Side-chain replacements in a minibinder against a MoaD/ThiS family protein

Target, a MoaD/ThiS family protein from Verrucomicrobiales: MVLKIILFSVLQDVAGEQQIEMEVPMCGCNVEELLQFLYGKWAELEKWDSVIRIAVEHDYVDRTFKLRDGHVVALMPPMQGG

Starting binder, 77 residues: DLEKEILKIIEEKGLGSMVYFYFIEFVEAPDPTVKDVYDFLDVFAFAVSNSDDGEELYKKVKDLFWKLFDKLKKERQ

Structure prediction before any mutation:
């Protein structure tokens, strides 16, 4: 399954990239499973786990949302403020 | 009202809950920064990237958002 991962704000700094096209070895996964896979690649990302928001096709989704091949998944931190 | 004008664009164009709630977070932030403006504009650009009028919407919202930022900074000084 191939996904496009878009990282916003400080999360871009963690991964070193704004956009990542990624093949996930699982034949279908939900958002929580995707996050665990990403934390395995970027351990520093996991510290954001309690506050990170996930959007698919521009709408926020919960972690049970089932991903499909070609989905664009956006990872959103909370607004940092000054 | 700058806030209403931006919200109207988000709602009328069906840009989704991601942009809507991120905008609300910005407006409610006690001390928004220039980085917060750029972060929102990146999210907005993504939300309109597949729209035929996306470039026009981005330019309009960019202008309005900078004006909103200046207004909020003055109000909270």
């Amino acid at each position: 399954m191939v996904l496009k991962i878009i990282l916003f704000s400080v999360l871009q700094d963690v991964a070193g990239e704004q956009q990542i096209e990624m093949e996930v070895p699982m034949c279908g996964c939900n958002v929580e499973e995707l996050l665990q896979f990403l934390y395995g690649k970027w351990a520093e990302l996991e510290k954001w786990d309690s506050v990170i928001r996930i959007a698919v096709e521009h709408d926020y989704v919960d972690r049970t949302f089932k991903l499909r091949d070609g989905h664009v998944v956006a990872l959103m931190p909370p607004m940092q403020g000054g | 009202d700058l806030e209403k004008e931006i919200l109207k664009i988000i709602e009328e164009k069906g840009l989704g809950s991601m942009v809507y709630f991120y905008f609300i977070e910005f407006v409610e932030a006690p001390d928004p920064t220039v980085k917060d403006v750029y972060d929102f504009l990146d999210v907005f650009a993504f939300a309109v990237s597949n729209s035929d009028d996306g470039e026009e919407l981005y330019k309009k919202v960019k202008d309005l958002f900078w004006k909103l930022f200046d207004k909020l900074k003055k109000e909270r000084q």

The target site comprised a sheet face (Ile6, Phe8, Arg53, Ala55, Val72, Ala74, Met76), the adjoining Ser9 and Val10, the His58–Tyr60 loop and the Pro77–Gly82 tail. The binder met it mainly with helices 2 and 3. All structures and binding outcomes described here were computed rather than measured. Each variant was built on, and compared with, the best design so far, termed the incumbent.

(1) Asp39Ala shortened a helix 3 residue that had packed against and hydrogen-bonded to target Ser9. The prediction was that binding would probably be untouched, and the starting design remained the incumbent. Alanine only grazed Ser9, suggesting that the hydrogen bond was worth little, as is common where water can substitute.

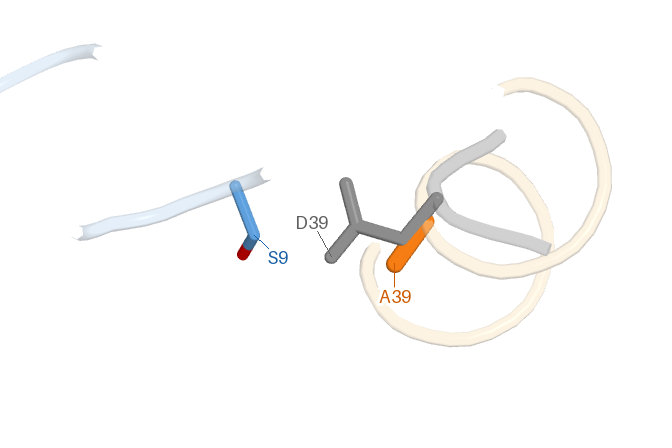
Asp39Ala beside target Ser9, with the old side chain gray, the new one orange and target residues blue, as in all close-ups. Here and below, any dashes link polar atoms that lie close in one sampled model; the text goes by what most predictions agree on, which may be fewer bonds.

(2) Ala29Leu enlarged a residue in the loop between helices 2 and 3 that had made no lasting target contact. It boosted predicted binding and became the incumbent. Leucine packed against target Met79 and Gln80, while binder Asp31 and Asp36 traded their contacts with other tail residues for hydrogen bonds to Gln80. The longer nonpolar side chain probably helped by covering tail surface that alanine could not reach.

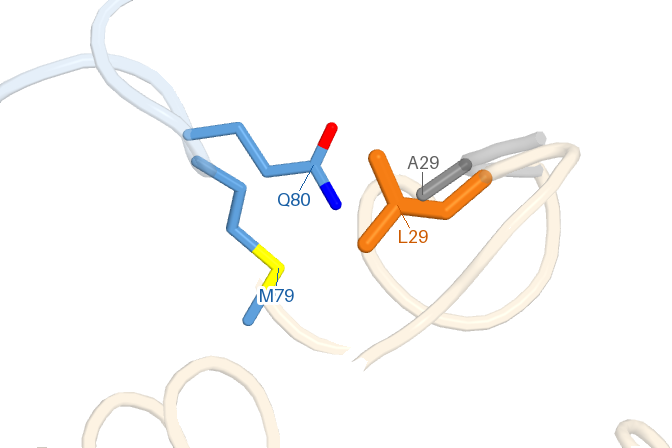
Ala29Leu with target Met79 and Gln80.

(3) Met18Tyr and Phe21Glu were combined in helix 2. Met18 had lain against target Ala55, His58, Tyr60 and Met76, with a backbone-to-backbone hydrogen bond to His58, and Phe21 had rested on Tyr60. The computed verdict was destabilizing, and the pair was dropped. Tyr18 kept the same packing partners but exchanged the backbone bond for a different hydrogen bond to His58. Glu21 formed a salt bridge with target Arg53 and a hydrogen bond to Tyr60. However, binder Ser17 lost its bonds to the His58–Tyr60 loop, which may have outweighed the new polar contacts. Neither replacement could be blamed individually.

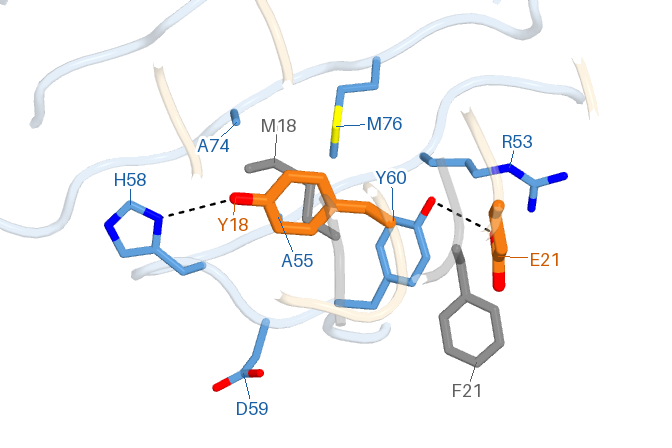
Met18Tyr and Phe21Glu among target Arg53, Ala55, His58, Tyr60 and Met76.

(4) Asp36Pro replaced a helix 3 residue that had hydrogen-bonded to and packed against target Gln80. The variant was predicted to perform on par with the incumbent and was not retained. Proline lay against target Met79 and Gly81 instead, and binder Leu29 and Asp31 also let go of Gln80. The tail appeared able to settle in more than one way.

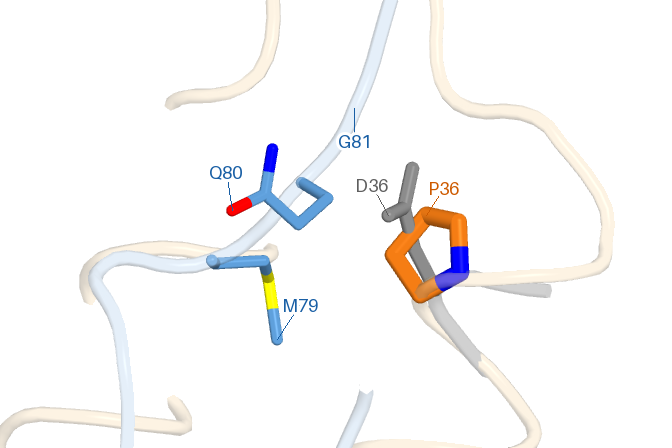
Asp36Pro with target Met79, Gln80 and Gly81.

(5) Asp36Gln put a longer, neutral side chain at the same contact with target Gln80. Predicted affinity was maintained, and the incumbent stayed. Gln36 packed against target Met79, while the bonds from binder positions 31 and 36 to Gln80 disappeared. Neither those bonds nor the negative charge seemed necessary.

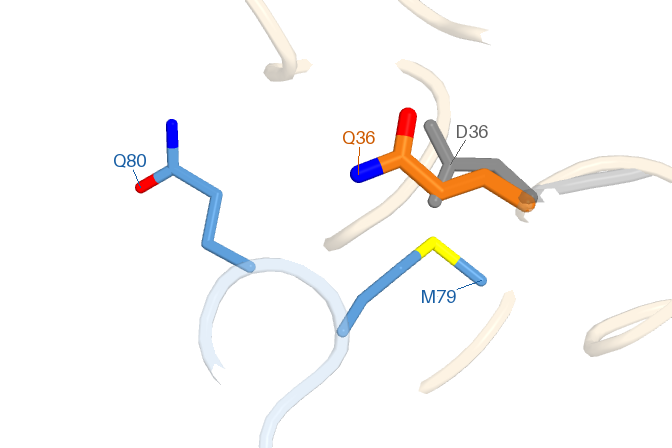
Asp36Gln with target Met79 and Gln80.

(6) Asp52Glu lengthened a binder loop residue that had no persistent contact with the target. Binding was expected to be unaffected, so the replacement was set aside. Glutamate likewise stayed clear of the target, consistent with a conservative change away from the interface.

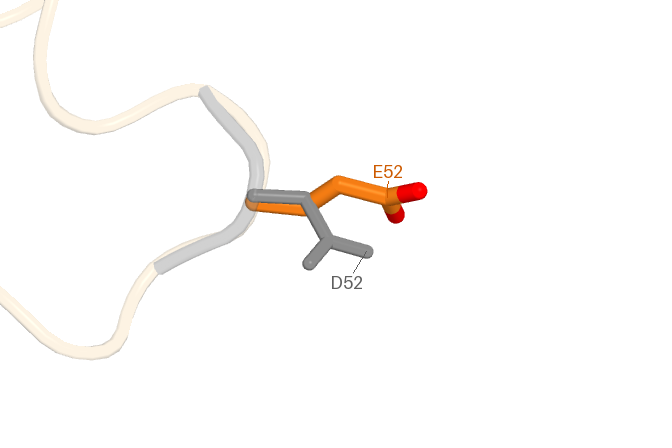
Asp52Glu, with no target residue near enough to be drawn.

(7) Phe46Thr removed a helix 3 ring that had nestled among target Ile6, Phe8, His58 and Val72. It sharply reduced predicted binding and was rejected. The complex could not be modelled with confidence, so no new contacts could be assigned. A small, polar threonine presumably could not fill the largely hydrophobic patch that the ring had covered.

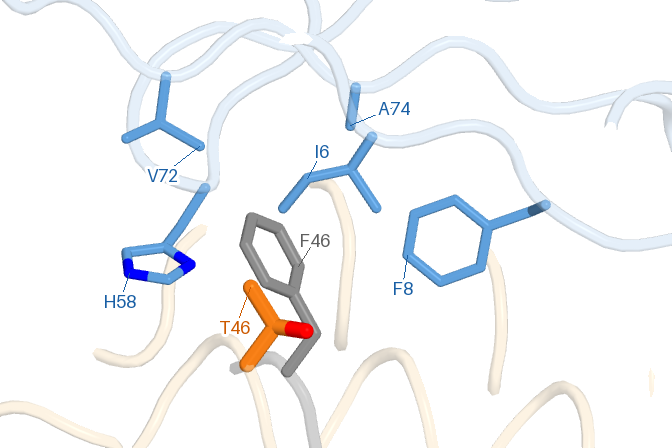
Phe46Thr with target Ile6, Phe8, His58, Val72 and Ala74.

(8) Ser17Gln altered a helix 2 residue that had hydrogen-bonded through its backbone to target His58 and Asp59, and had also bonded to the backbone of Tyr60. The computed verdict was neutral, and serine was kept. Glutamine preserved these bonds and added packing against Asp59, while the binder's tail contacts shifted from Gln80 toward Gly81 and Gly82. A longer side chain thus seemed acceptable when the bonding to the loop survived.

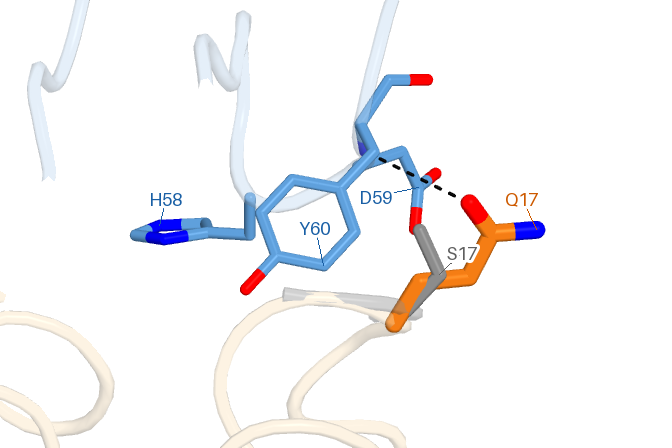
Ser17Gln with target His58, Asp59 and Tyr60.

(9) Ser17Ile was paired with Pro32Lys. Ser17 had bonded to the target's His58–Tyr60 loop, whereas Pro32, in a binder loop, had only brushed Gln80. In the prediction the variant performed far worse than the incumbent, and it was discarded. Ile17 merely packed against Tyr60, and Lys32 found no stable partner. Binder Met18 also lost target Ala55 and His58, including its backbone bond. A branched, nonpolar residue at 17 plausibly unseated this end of the helix, although Pro32Lys may have contributed.

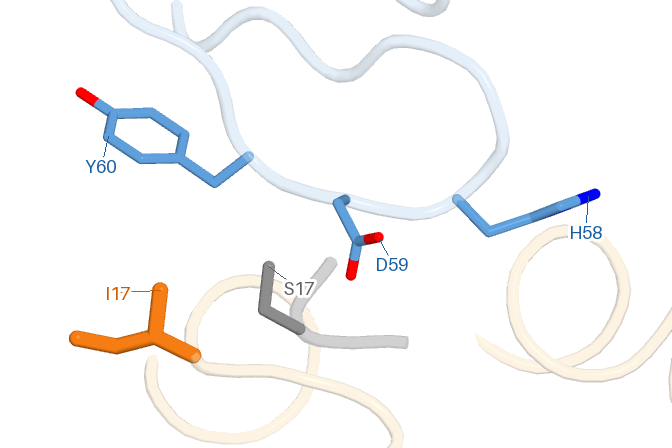
Ser17Ile with target His58, Asp59 and Tyr60.

(10) Ser17His and Met18Ile changed both of the helix 2 residues that had hydrogen-bonded to the target's His58–Tyr60 loop. Predicted affinity decreased steeply, and the incumbent was kept. His17 made only glancing contact with Asp59 and Tyr60. Ile18 retained methionine's packing partners and added Asp59, but lacked the backbone bond to His58. As in variants 3 and 9, packing apparently could not make up for lost bonds to this loop, though the two replacements were not separated.

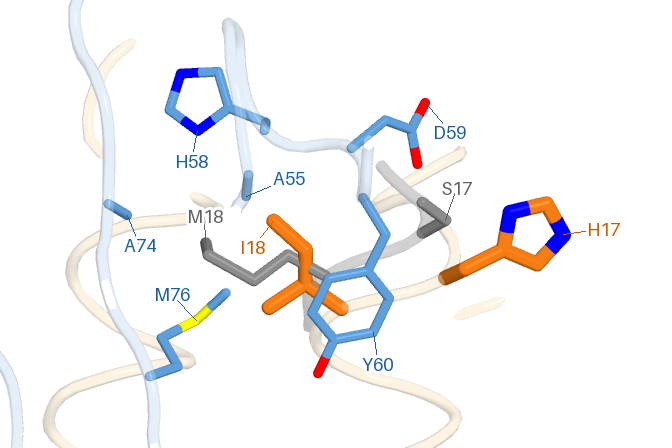
Ser17His and Met18Ile among target Ala55, His58, Asp59, Tyr60 and Met76.

(11) Thr33Asp, in a binder loop, accompanied Asp36Glu. Thr33 had scarcely reached target Gln80, while Asp36 had hydrogen-bonded to it. Modelling indicated that binding would probably be unchanged, and neither was adopted. Asp33 held no regular contact, Glu36 packed against target Met79, and binder Asp31 lost its bond to Gln80. Hydrogen bonding to Gln80 again looked dispensable.

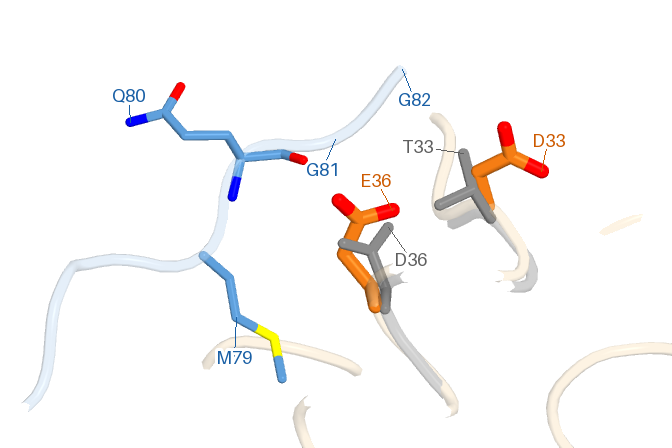
Thr33Asp and Asp36Glu beside target Met79 to Gly82.

(12) Phe46Tyr added a hydroxyl to the ring lying against target Ile6, Phe8, His58 and Val72, and came with Asp52Glu, away from the interface. The pair strengthened predicted binding and became the incumbent. Tyr46 kept the same partners, and Glu52 had none. Since Asp52Glu alone had been neutral in variant 6, tyrosine was the likelier cause. No new hydrogen bond appeared, and the contacts did not explain the gain.

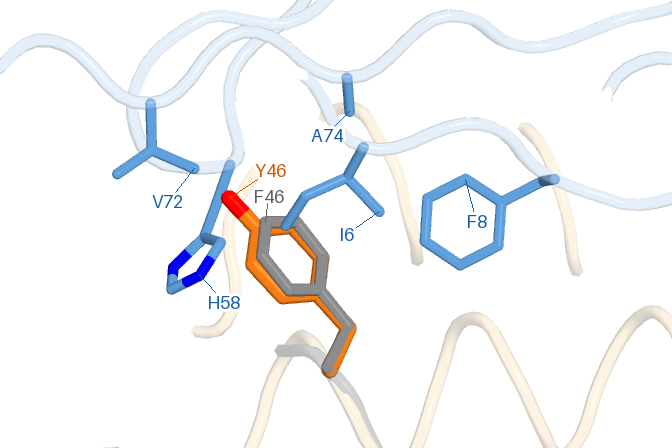
Phe46Tyr with target Ile6, Phe8, His58, Val72 and Ala74.

(13) Asp31Leu and Ser51Leu placed leucines in two binder loops. The backbone of Asp31 had hydrogen-bonded to target Gln80, and Ser51 had lacked a consistent contact. The computed verdict was stabilizing, and both were carried into the new incumbent. Leu31 made a backbone-to-backbone bond with target Gly82, and binder Thr33 and Asp36 engaged Gly81, while Leu51 stayed off the target. Removing a negative charge near the target's terminal carboxylate may have helped, but neither replacement was tested alone. A similar shift along the tail had brought no gain in variant 8.

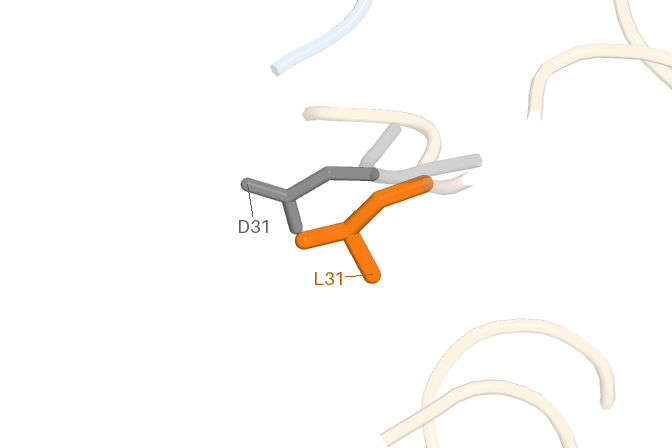
Asp31Leu, with no target residue near enough to be drawn.

(14) Phe21Tyr and Ile24Leu were made together in helix 2, where Phe21 had leaned on target Tyr60 and Ile24 had no sustained target contact. The variant was predicted to match the incumbent and was not taken forward. Tyr21 still packed against Tyr60, and Leu24 remained out of contact, so the interface was essentially conserved.

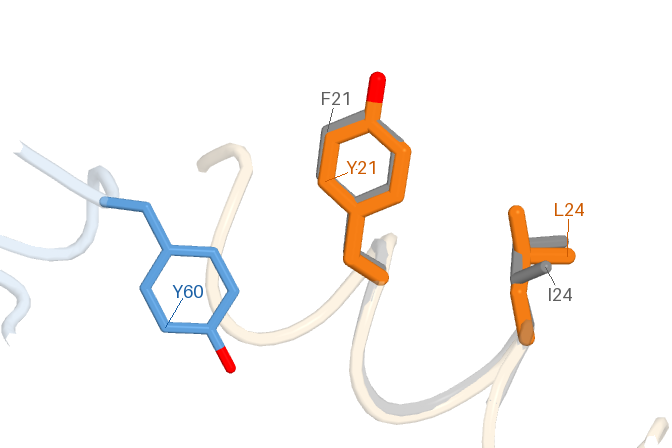
Phe21Tyr and Ile24Leu with target Tyr60.

(15) Phe21Tyr was then made alone, at the ring facing target Tyr60. Predicted affinity held level, and phenylalanine was retained. The packing persisted and the hydroxyl gained no partner on the target. Either ring appeared to serve, and Ile24Leu had probably mattered little in the preceding variant.

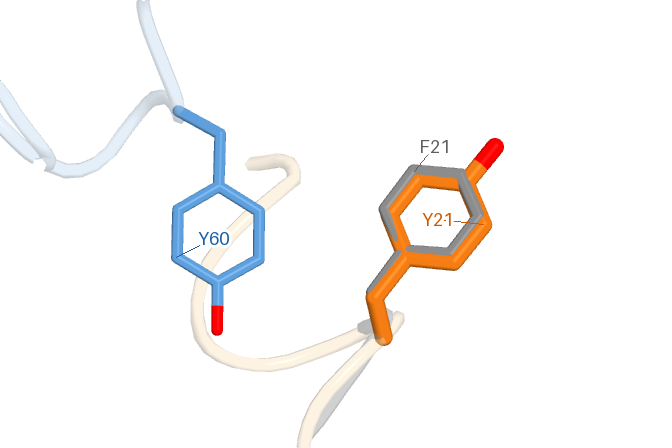
Phe21Tyr with target Tyr60.

(16) Leu15His was combined with Tyr46Thr. Leu15, in a binder loop, had only skimmed target His58, while Tyr46 had covered Ile6, Phe8, His58 and Val72. The prediction was that binding would be severely compromised, and the incumbent stood. His15 remained marginal to His58, and Thr46 touched only Phe8. Given variant 7, loss of the ring was the probable cause, although a contribution from His15 was not excluded.

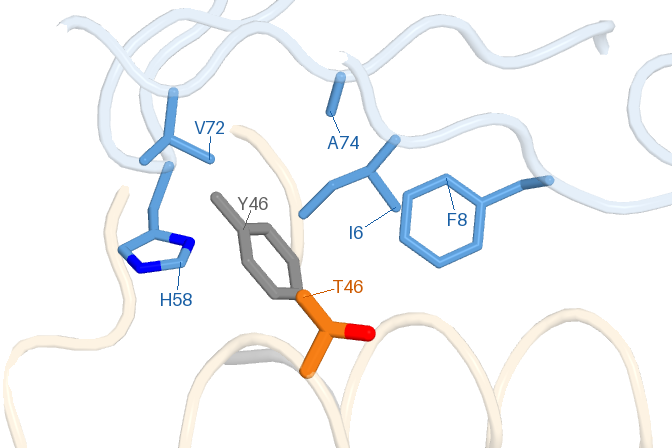
Tyr46Thr with target Ile6, Phe8, His58, Val72 and Ala74.

The best design overall was variant 13, which carried Ala29Leu, Asp31Leu, Phe46Tyr, Ser51Leu and Asp52Glu. It was predicted to bind far better than the starting design, with a confidently modelled interface.

Final binder: DLEKEILKIIEEKGLGSMVYFYFIEFVELPLPTVKDVYDFLDVFAYAVSNLEDGEELYKKVKDLFWKLFDKLKKERQ

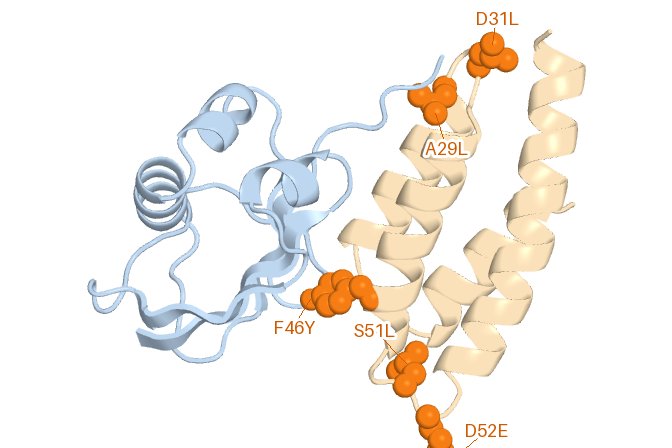
The final complex, with the target pale blue, the binder pale orange and side chains that differ from the start shown as orange spheres.

The predictions favored a large aromatic residue at binder position 46, probably tyrosine over phenylalanine, against target Ile6, Phe8, His58 and Val72. They also favored keeping the backbone of positions 17 and 18 bonded to the target's His58–Tyr60 loop, achieved with serine or glutamine at 17 and methionine at 18. Phenylalanine or tyrosine suited position 21, against target Tyr60.

Along the target's tail, the predictions preferred leucine to alanine at binder position 29, beside Met79, and favored leucines at 31 and 51 as a pair. Positions 36 and 39 tolerated the loss of their polar contacts. Binder Tyr22, Phe26, Asp42 and Val43 packed around target Phe8, Met76 and Met79, and Glu25 formed a salt bridge with target Arg53, but these residues were never varied. The changes to avoid, according to the predictions, were shrinking position 46 to threonine and any combination that detached positions 17 and 18 from the target loop, even if it added polar contacts nearby.